# Refining a minibinder against an XRE family regulator

The binder covered a patch of helices and loops on an XRE family transcriptional regulator from Burkholderiales, where aromatic and aliphatic side chains lay among charged ones. The 84-residue minibinder met this surface mainly through its third and fifth helices. All structures and binding effects here were computed, and confirming them would take experiments.

Target sequence: MATPPGRRLVESTHPGNPPPVEIKAARVRAGISQAAAAKLIYKTTRAWELWEGGKRRMDPAFWDLFLIRIAGKAASGFCA

Starting binder: MSEEERKKVKEIIKKALRSGNRELFLELLDRYDLGDILEALLEAAIEEGDEEGAEKLVRGFPEDLIRVFRINFRKRKRRKLEKS

The two are predicted to dock like this:
Amino acid sequence: MATPPGRRLVESTHPGNPPPVEIKAARVRAGISQAAAAKLIYKTTRAWELWEGGKRRMDPAFWDLFLIRIAGKAASGFCA
Amino acid sequence: MSEEERKKVKEIIKKALRSGNRELFLELLDRYDLGDILEALLEAAIEEGDEEGAEKLVRGFPEDLIRVFRINFRKRKRRKLEKS
């Protein structure tokens, strides 16, 4: 089962919420904890845990904000 | 934040939108996570049809946050119109 490389820019606005595997993959790639990730977008660690566990849907607004902010960190922290 | 708290926060935000009371809105930041408040603001602004009022309430917030809010407000407004 292939996950498409990169984002689907042709459809930059998702009709639904990002899936939990995508949320976790982005966080792990950025090299940050769930607590640090949640703080980037003004949410609690518990909220993040629920998103990665699939128990709550992550609002696309917070997904967009998260991606913008980790893109900046990834550029400055090329350790991986 | 519980669903009951979210509804209460949304009602307070609607009051802030209608009166232009930014201080009332900002007081929520002392009690609730900013993310939860912004989610409620987005819902309230859609229900009131008041994008401009909502942007006034978040004036001075980080620009990437405001931009993301604006984009997602317009996405949700478009979907709401499709249901009518």
């Amino acid at each position: 089962m292939a996950t498409p490389p990169g984002r689907r820019l042709v459809e930059s606005t998702h009709p639904g919420n990002p899936p939990p595997v995508e949320i976790k993959a982005a966080r792990v790639r950025a090299g940050i904890s769930q607590a640090a990730a949640a703080k980037l977008i003004y949410k609690t660690t518990r909220a993040w845990e629920l998103w990665e566990g699939g128990k709550r849907r992550m609002d696309p607004a917070f997904w967009d904000l998260f991606l913008i902010r980790i893109a900046g960190k990834a550029a400055s922290g090329f350790c991986a | 934040m519980s669903e009951e708290e979210r509804k209460k926060v949304k009602e307070i935000i609607k009051k802030a939108l209608r009166s232009g009371n930014r201080e009332l809105f900002l007081e929520l930041l002392d009690r609730y996570d900013l993310g939860d408040i912004l989610e409620a603001l987005l819902e309230a602004a859609i229900e009131e049809g008041d994008e401009e009022g909502a942007e006034k309430l978040v004036r001075g917030f980080p620009e990437d946050l405001i931009r993301v809010f604006r984009i997602n407000f317009r996405k949700r407004k478009r979907r709401k119109l499709e249901k009518s």

Each mutant was built on the best design so far and compared with it.

## 1. D33P/R67M/K75R

Binder Asp33 grazed target Tyr42 and Thr44, binder Arg67 had no steady partner, and binder Lys75 formed a salt bridge with target Asp64. Predicted binding was essentially unchanged, and the starting design stayed. Pro33 kept the light contacts, Met67 found none, and Arg75 preserved the bridge, suggesting that either positive side chain could serve.

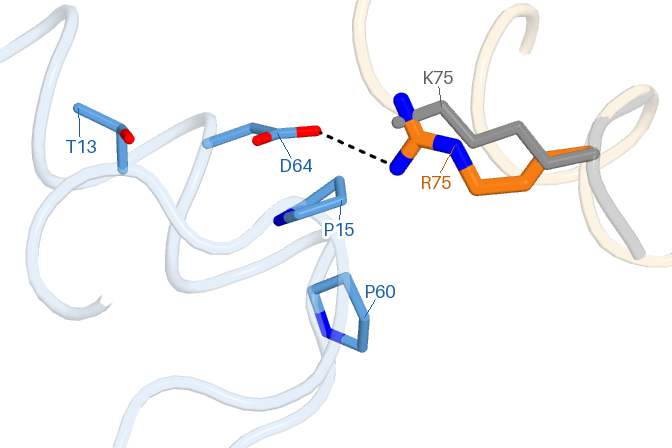
K75R, with the old side chain in gray, the new in orange, and target Thr13, Pro15, Pro60 and Asp64 in blue. Only one of the repeated predictions is pictured each time, with dashes for its possible hydrogen bonds; the text follows the consensus of the predictions, so the two can differ.

## 2. D33W/L38K/D64E

Besides Asp33, this mutant replaced binder Leu38, which brushed target Phe62, and binder Asp64, which paired with target Arg69. It was inferior by the score and was dropped. The binder could not be placed reliably. A charged lysine beside an aromatic patch may have been costly, but no mutation was tested alone.

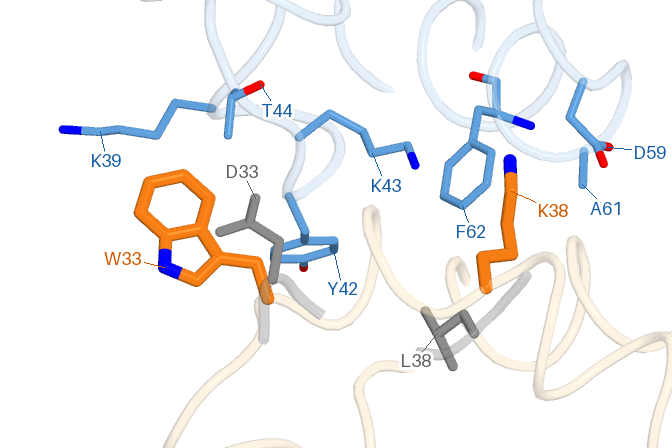
D33W and L38K laid onto the earlier pose, near target Tyr42, Thr44 and Phe62.

## 3. E43H

Binder Glu43, in helix 3, made no lasting contact with the target. Predicted binding improved, and E43H was carried forward. His43 only grazed target Asp59, so the gain may have come from removing a negative charge near that carboxylate. Charges can repel without touching.

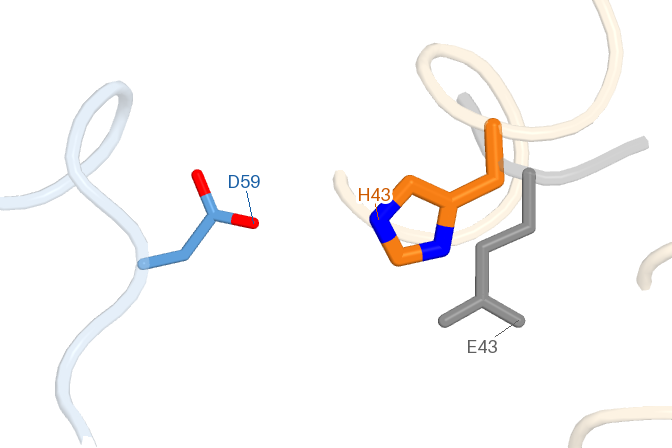
E43H beside target Asp59.

## 4. P62F/V68L

Binder Pro62, in a loop, lightly touched target Tyr42 and Arg69, while binder Val68 in helix 5 nestled against target Ala61, Asp64 and Leu65. The modelled interface deteriorated sharply, and the pair was discarded. No dependable binding arrangement emerged. Leucine may have overfilled the valine's space, or the loop may have needed proline's rigidity.

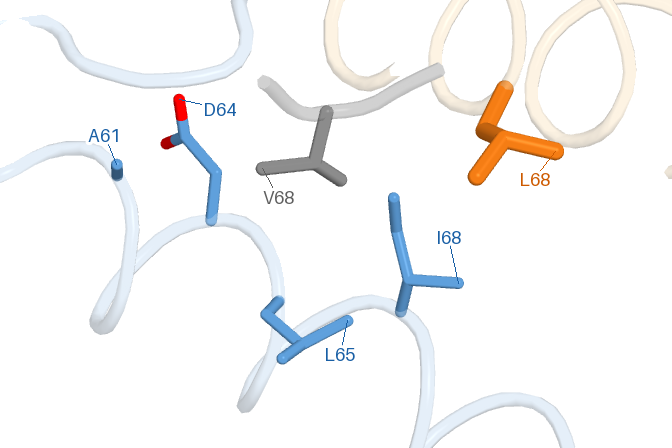
V68L laid onto the earlier pose, among target Ala61, Asp64, Leu65 and Ile68.

## 5. E39R

Binder Glu39 in helix 3 had three target neighbours: it bridged to Lys43, rested on Phe62 and lay near the similarly charged Asp59. With arginine, predicted binding was greatly reduced, so glutamate stayed. The binder's position became uncertain. Arginine could in principle pair with target Asp59, but its length and positive charge probably suited the space beside target Lys43 poorly.

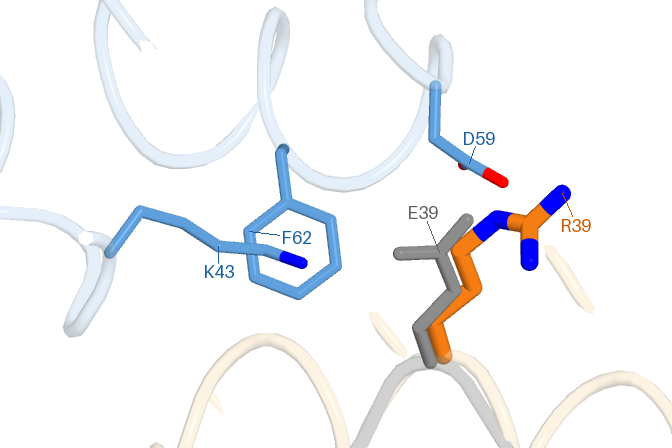
E39R on the earlier pose, with target Lys43, Asp59 and Phe62.

## 6. E39D/P62H

This mutant shortened binder Glu39, the partner of target Lys43, and replaced binder Pro62 near target Tyr42 and Arg69. It was expected to be a much weaker binder and was set aside. Its contacts could not be established. Aspartate kept the charge but perhaps lacked the reach, although losing the loop proline was an equally plausible cause.

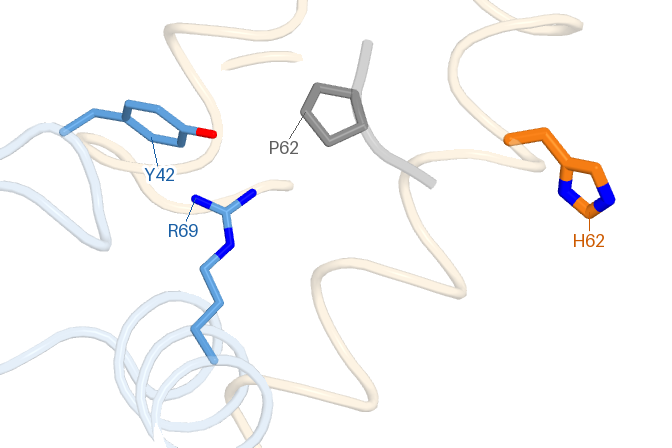
P62H on the earlier pose, with target Tyr42 and Arg69.

## 7. E3D/L38F

Binder Glu3 in helix 1 had no steady contact, while binder Leu38 now leaned on target Tyr42. The mutant was superior by the score and became the best design so far. Asp3 remained unengaged, and Phe38 settled against target Phe62. Packing between the aromatic rings seemed the likeliest explanation, though the two mutations were not separated.

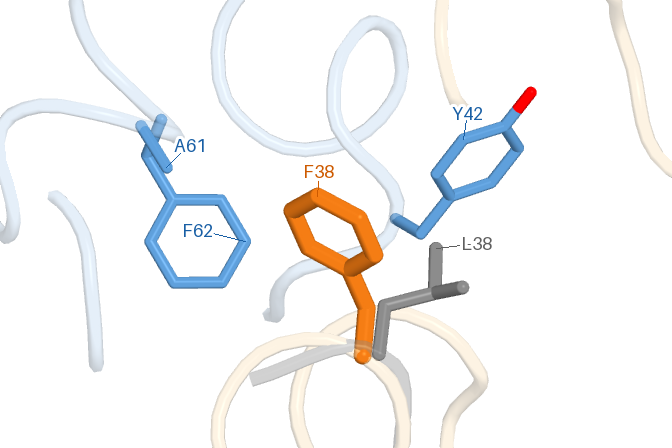
L38F with target Tyr42, Ala61 and Phe62.

## 8. N72Q

Binder Asn72 in helix 5 sat against target Ala61 and hydrogen-bonded to target Asp64. Lengthening it left predicted binding about the same, and the mutation was not adopted. Gln72 kept both interactions and also reached target Pro60, showing that an added contact need not bring a computed gain.

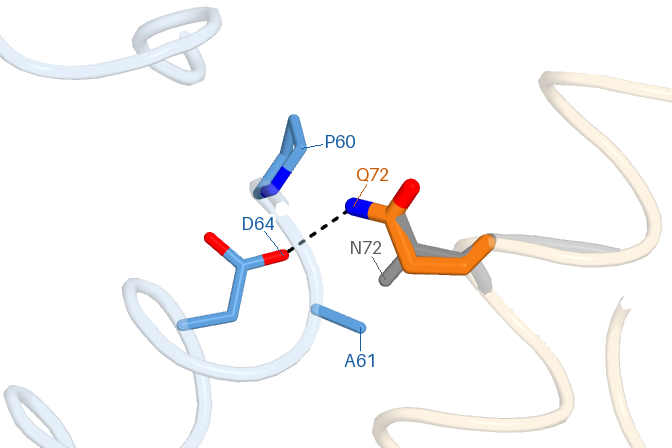
N72Q with target Pro60, Ala61 and Asp64, the old binder laid onto the new pose.

## 9. R6F/L34M/E39Q

Binder Arg6 had no stable partner, Leu34 lay against target Tyr42, and binder Glu39 still bridged to target Lys43. The mutant was comparable by the score and was not kept. Phe6 stayed unengaged, and Met34 maintained the tyrosine contact. Gln39 gave up the bridge but hydrogen-bonded to target Asp59 and remained on target Phe62. Lost attraction and relieved repulsion may have balanced.

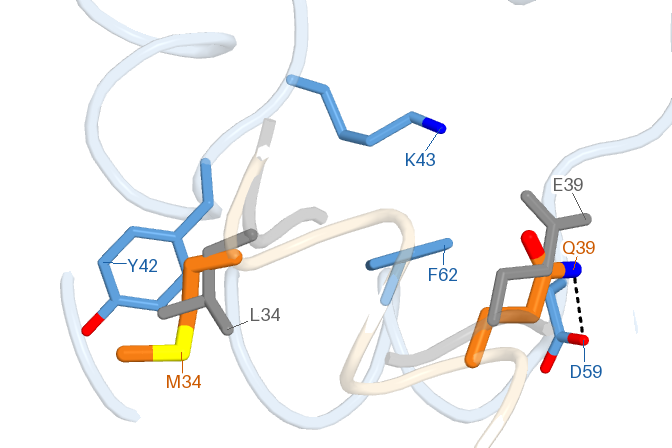
E39Q and L34M with target Tyr42, Lys43, Asp59 and Phe62.

## 10. L34M/A45G

Both mutations fell in binder helix 3, where Leu34 touched target Tyr42 and binder Ala45 had no regular target contact. Predicted binding was severely reduced, and neither was retained. Met34 still met the tyrosine, but the bridge from binder Glu39 to target Lys43 vanished. Since mutant 9 had tolerated methionine, the flexible glycine was the likelier cause, perhaps by loosening the helix.

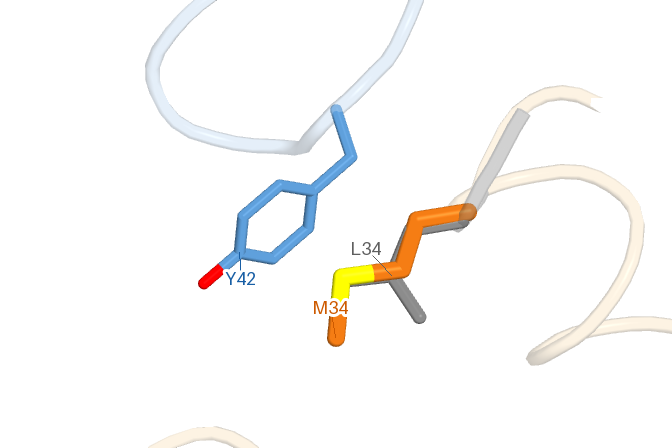
L34M beside target Tyr42, the old binder laid onto the new pose.

## 11. G35T/L42F/K75R

Binder Gly35 shared a backbone-to-backbone hydrogen bond with target Tyr42. Binder Leu42 skimmed target Asp59 and Ala61, and binder Lys75 now only grazed target Asp64. The mutant was far inferior by the score and was rejected. It had no well-defined placement. Threonine may have obstructed the close backbone approach that glycine allowed, though the bulkier Phe42 could also have interfered.

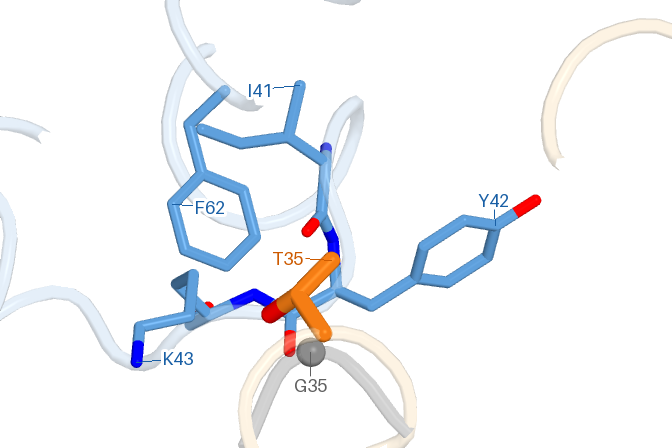
G35T on the earlier pose, with target Ile41, Tyr42, Lys43 and Phe62.

## 12. D30E/L34M

Binder Asp30 in helix 2 lacked a steady contact, and Leu34 rested on target Tyr42. The modelled interface was about as good as before, so the best design so far stood. Glu30 found no partner, while Met34 again lay against the ring, which apparently accepted either hydrophobic side chain.

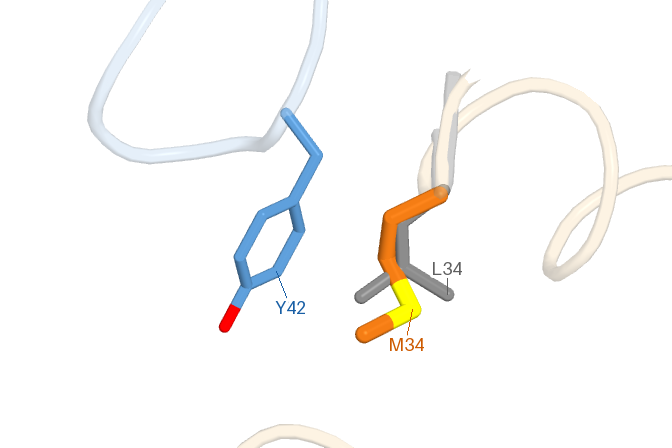
L34M with target Tyr42.

## 13. L34I/G35I

Binder Leu34 and Gly35 both held target Tyr42, one by packing and the other through the backbone. The double mutant was expected to bind far more weakly and was dropped. No trustworthy complex was obtained. Isoleucine branches close to the backbone and probably crowded this junction, particularly where glycine had left room.

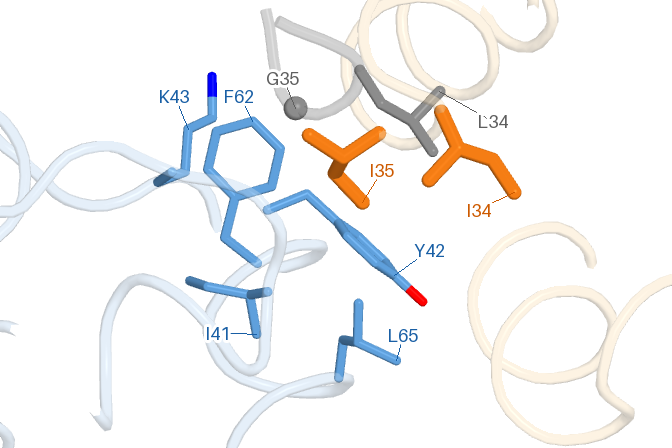
G35I and L34I among target Ile41, Tyr42, Lys43, Phe62 and Leu65.

## 14. D33W/L34M/G35W

Three consecutive binder residues changed around target Tyr42: Asp33 had brushed it, Leu34 had pressed against it, and Gly35 had bonded to its backbone. The modelled interface deteriorated greatly, and the mutant was discarded. How it sat on the target was unresolved. Every replacement of Gly35 had now fared badly, suggesting little space for a side chain, although each came with other mutations.

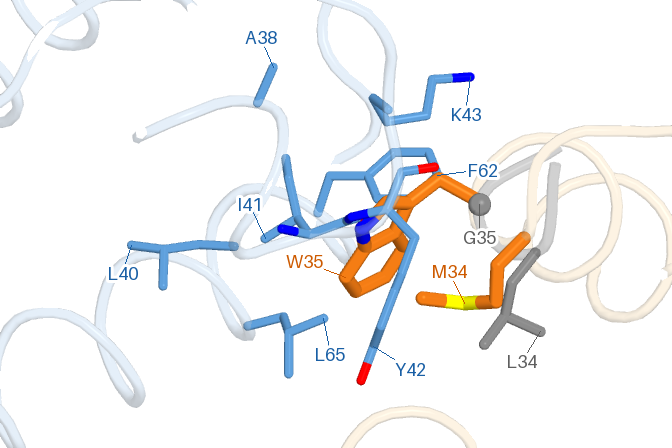
G35W and L34M on the earlier pose, near target Ile41, Tyr42, Lys43 and Phe62.

## 15. E39Q/L65M/N72Q

Binder Glu39 lay among target Lys43, Asp59 and Phe62. In helix 5, binder Leu65 touched target Tyr42, and binder Asn72 engaged target Ala61 and Asp64. The mutant was expected to be a stronger binder, and all three mutations were carried forward.

Gln39 traded the salt bridge for a hydrogen bond and packing with target Asp59, keeping its contact with target Phe62. Binder Met65 spanned target Tyr42 and Leu65, and binder Gln72 added target Pro60. Both glutamines had appeared in neutral mutants, so the gain may have reflected methionine's flexible reach or several small effects together.

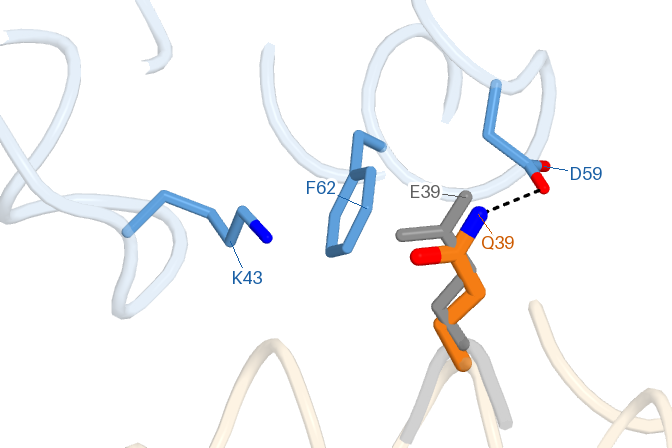
E39Q with target Lys43, Asp59 and Phe62.

## 16. M65I/R67V

Binder Met65 lay across target Tyr42 and Leu65, while binder Arg67 still had no steady partner. Predicted binding was reduced, and the pair was not kept. Ile65 retained both contacts and binder Phe38 gained one with target Ala61, but binder Gly35 lost its backbone bond to target Tyr42. Two β-branched residues in helix 5 may have shifted how the binder sat.

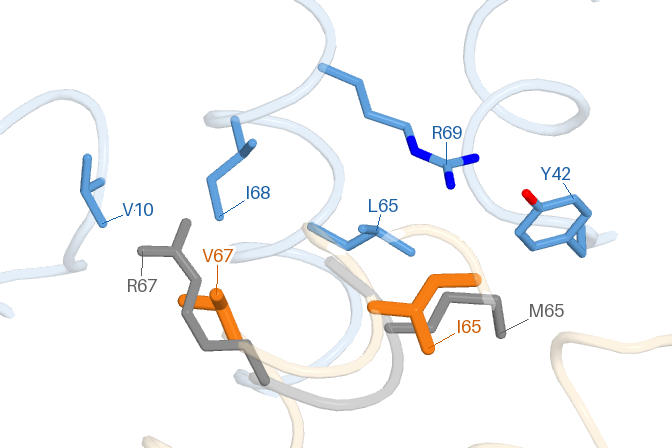
M65I and R67V with target Val10, Tyr42, Leu65, Ile68 and Arg69.

## 17. R6K/D36L

Binder Arg6 now lay near the similarly charged target Arg56, and binder Asp36 in helix 3 formed a salt bridge with target Lys43. By the score this mutant was far inferior, and it was rejected. Neither new residue held a contact, and the bond between binder Gly35 and target Tyr42 disappeared. Removing the lysine's remaining acidic partner probably unsettled this region, though D36L was not tested alone.

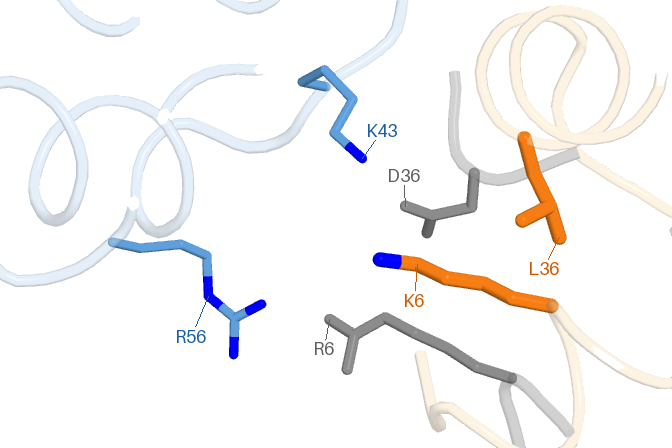
D36L and R6K with target Lys43 and Arg56.

## 18. R67F

Binder Arg67 in helix 5 made no persistent contact. Phenylalanine left predicted binding effectively unchanged, so arginine stayed. Phe67 did lie against target Ile68, and the contacts did not explain why this brought no gain.

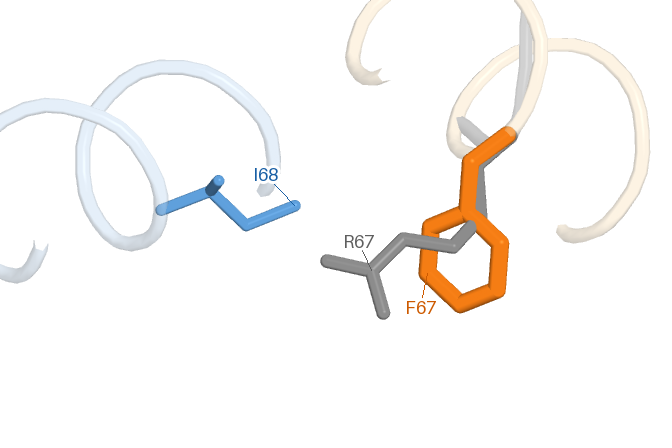
R67F beside target Ile68.

## The resulting design

The best design overall was mutant 15, which carried E3D/L38F/E39Q/E43H/L65M/N72Q. Its predicted binding was greatly improved over the start, and its interface was modelled with confidence.

Final binder: MSDEERKKVKEIIKKALRSGNRELFLELLDRYDLGDIFQALLHAAIEEGDEEGAEKLVRGFPEDMIRVFRIQFRKRKRRKLEKS

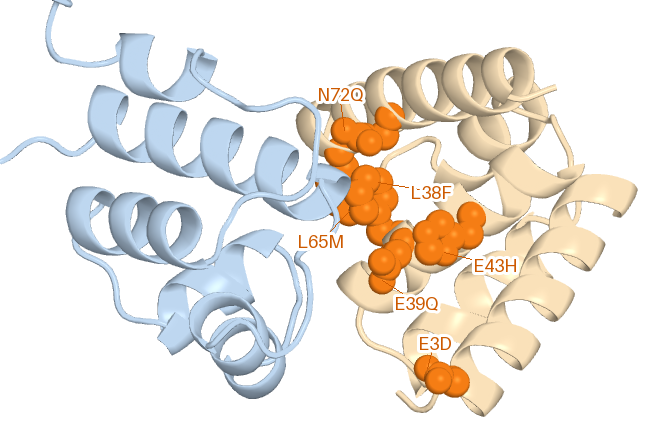
The final complex, with the target in pale blue, the binder in pale orange and the side chains that differ from the start as orange spheres.

## What the target wants from a binder

In binder helix 3, the predictions favored leucine or methionine at 34 against target Tyr42, glycine at 35 for the backbone hydrogen bond, and aspartate at 36 opposite target Lys43. The best design also placed an aromatic residue at 38, and neutral polar residues at 39 and 43 near target Asp59.

In helix 5, they favored a hydrophobic centre flanked by charges. Binder Met65 reached target Tyr42 and Leu65, the compact binder Val68 fitted against target Ala61 and Leu65, and either amide at 72 bonded to target Asp64. On either side, binder Asp64 paired with target Arg69, and binder Arg76, which was never varied, with target Asp59.

The predictions argued against arginine at binder position 39. Less directly, since these mutations came in combinations, they disfavored adding a side chain at 35, removing the acid at 36, replacing Pro62, enlarging Val68, or putting lysine at 38, glycine at 45 or β-branched residues at 65 and 67.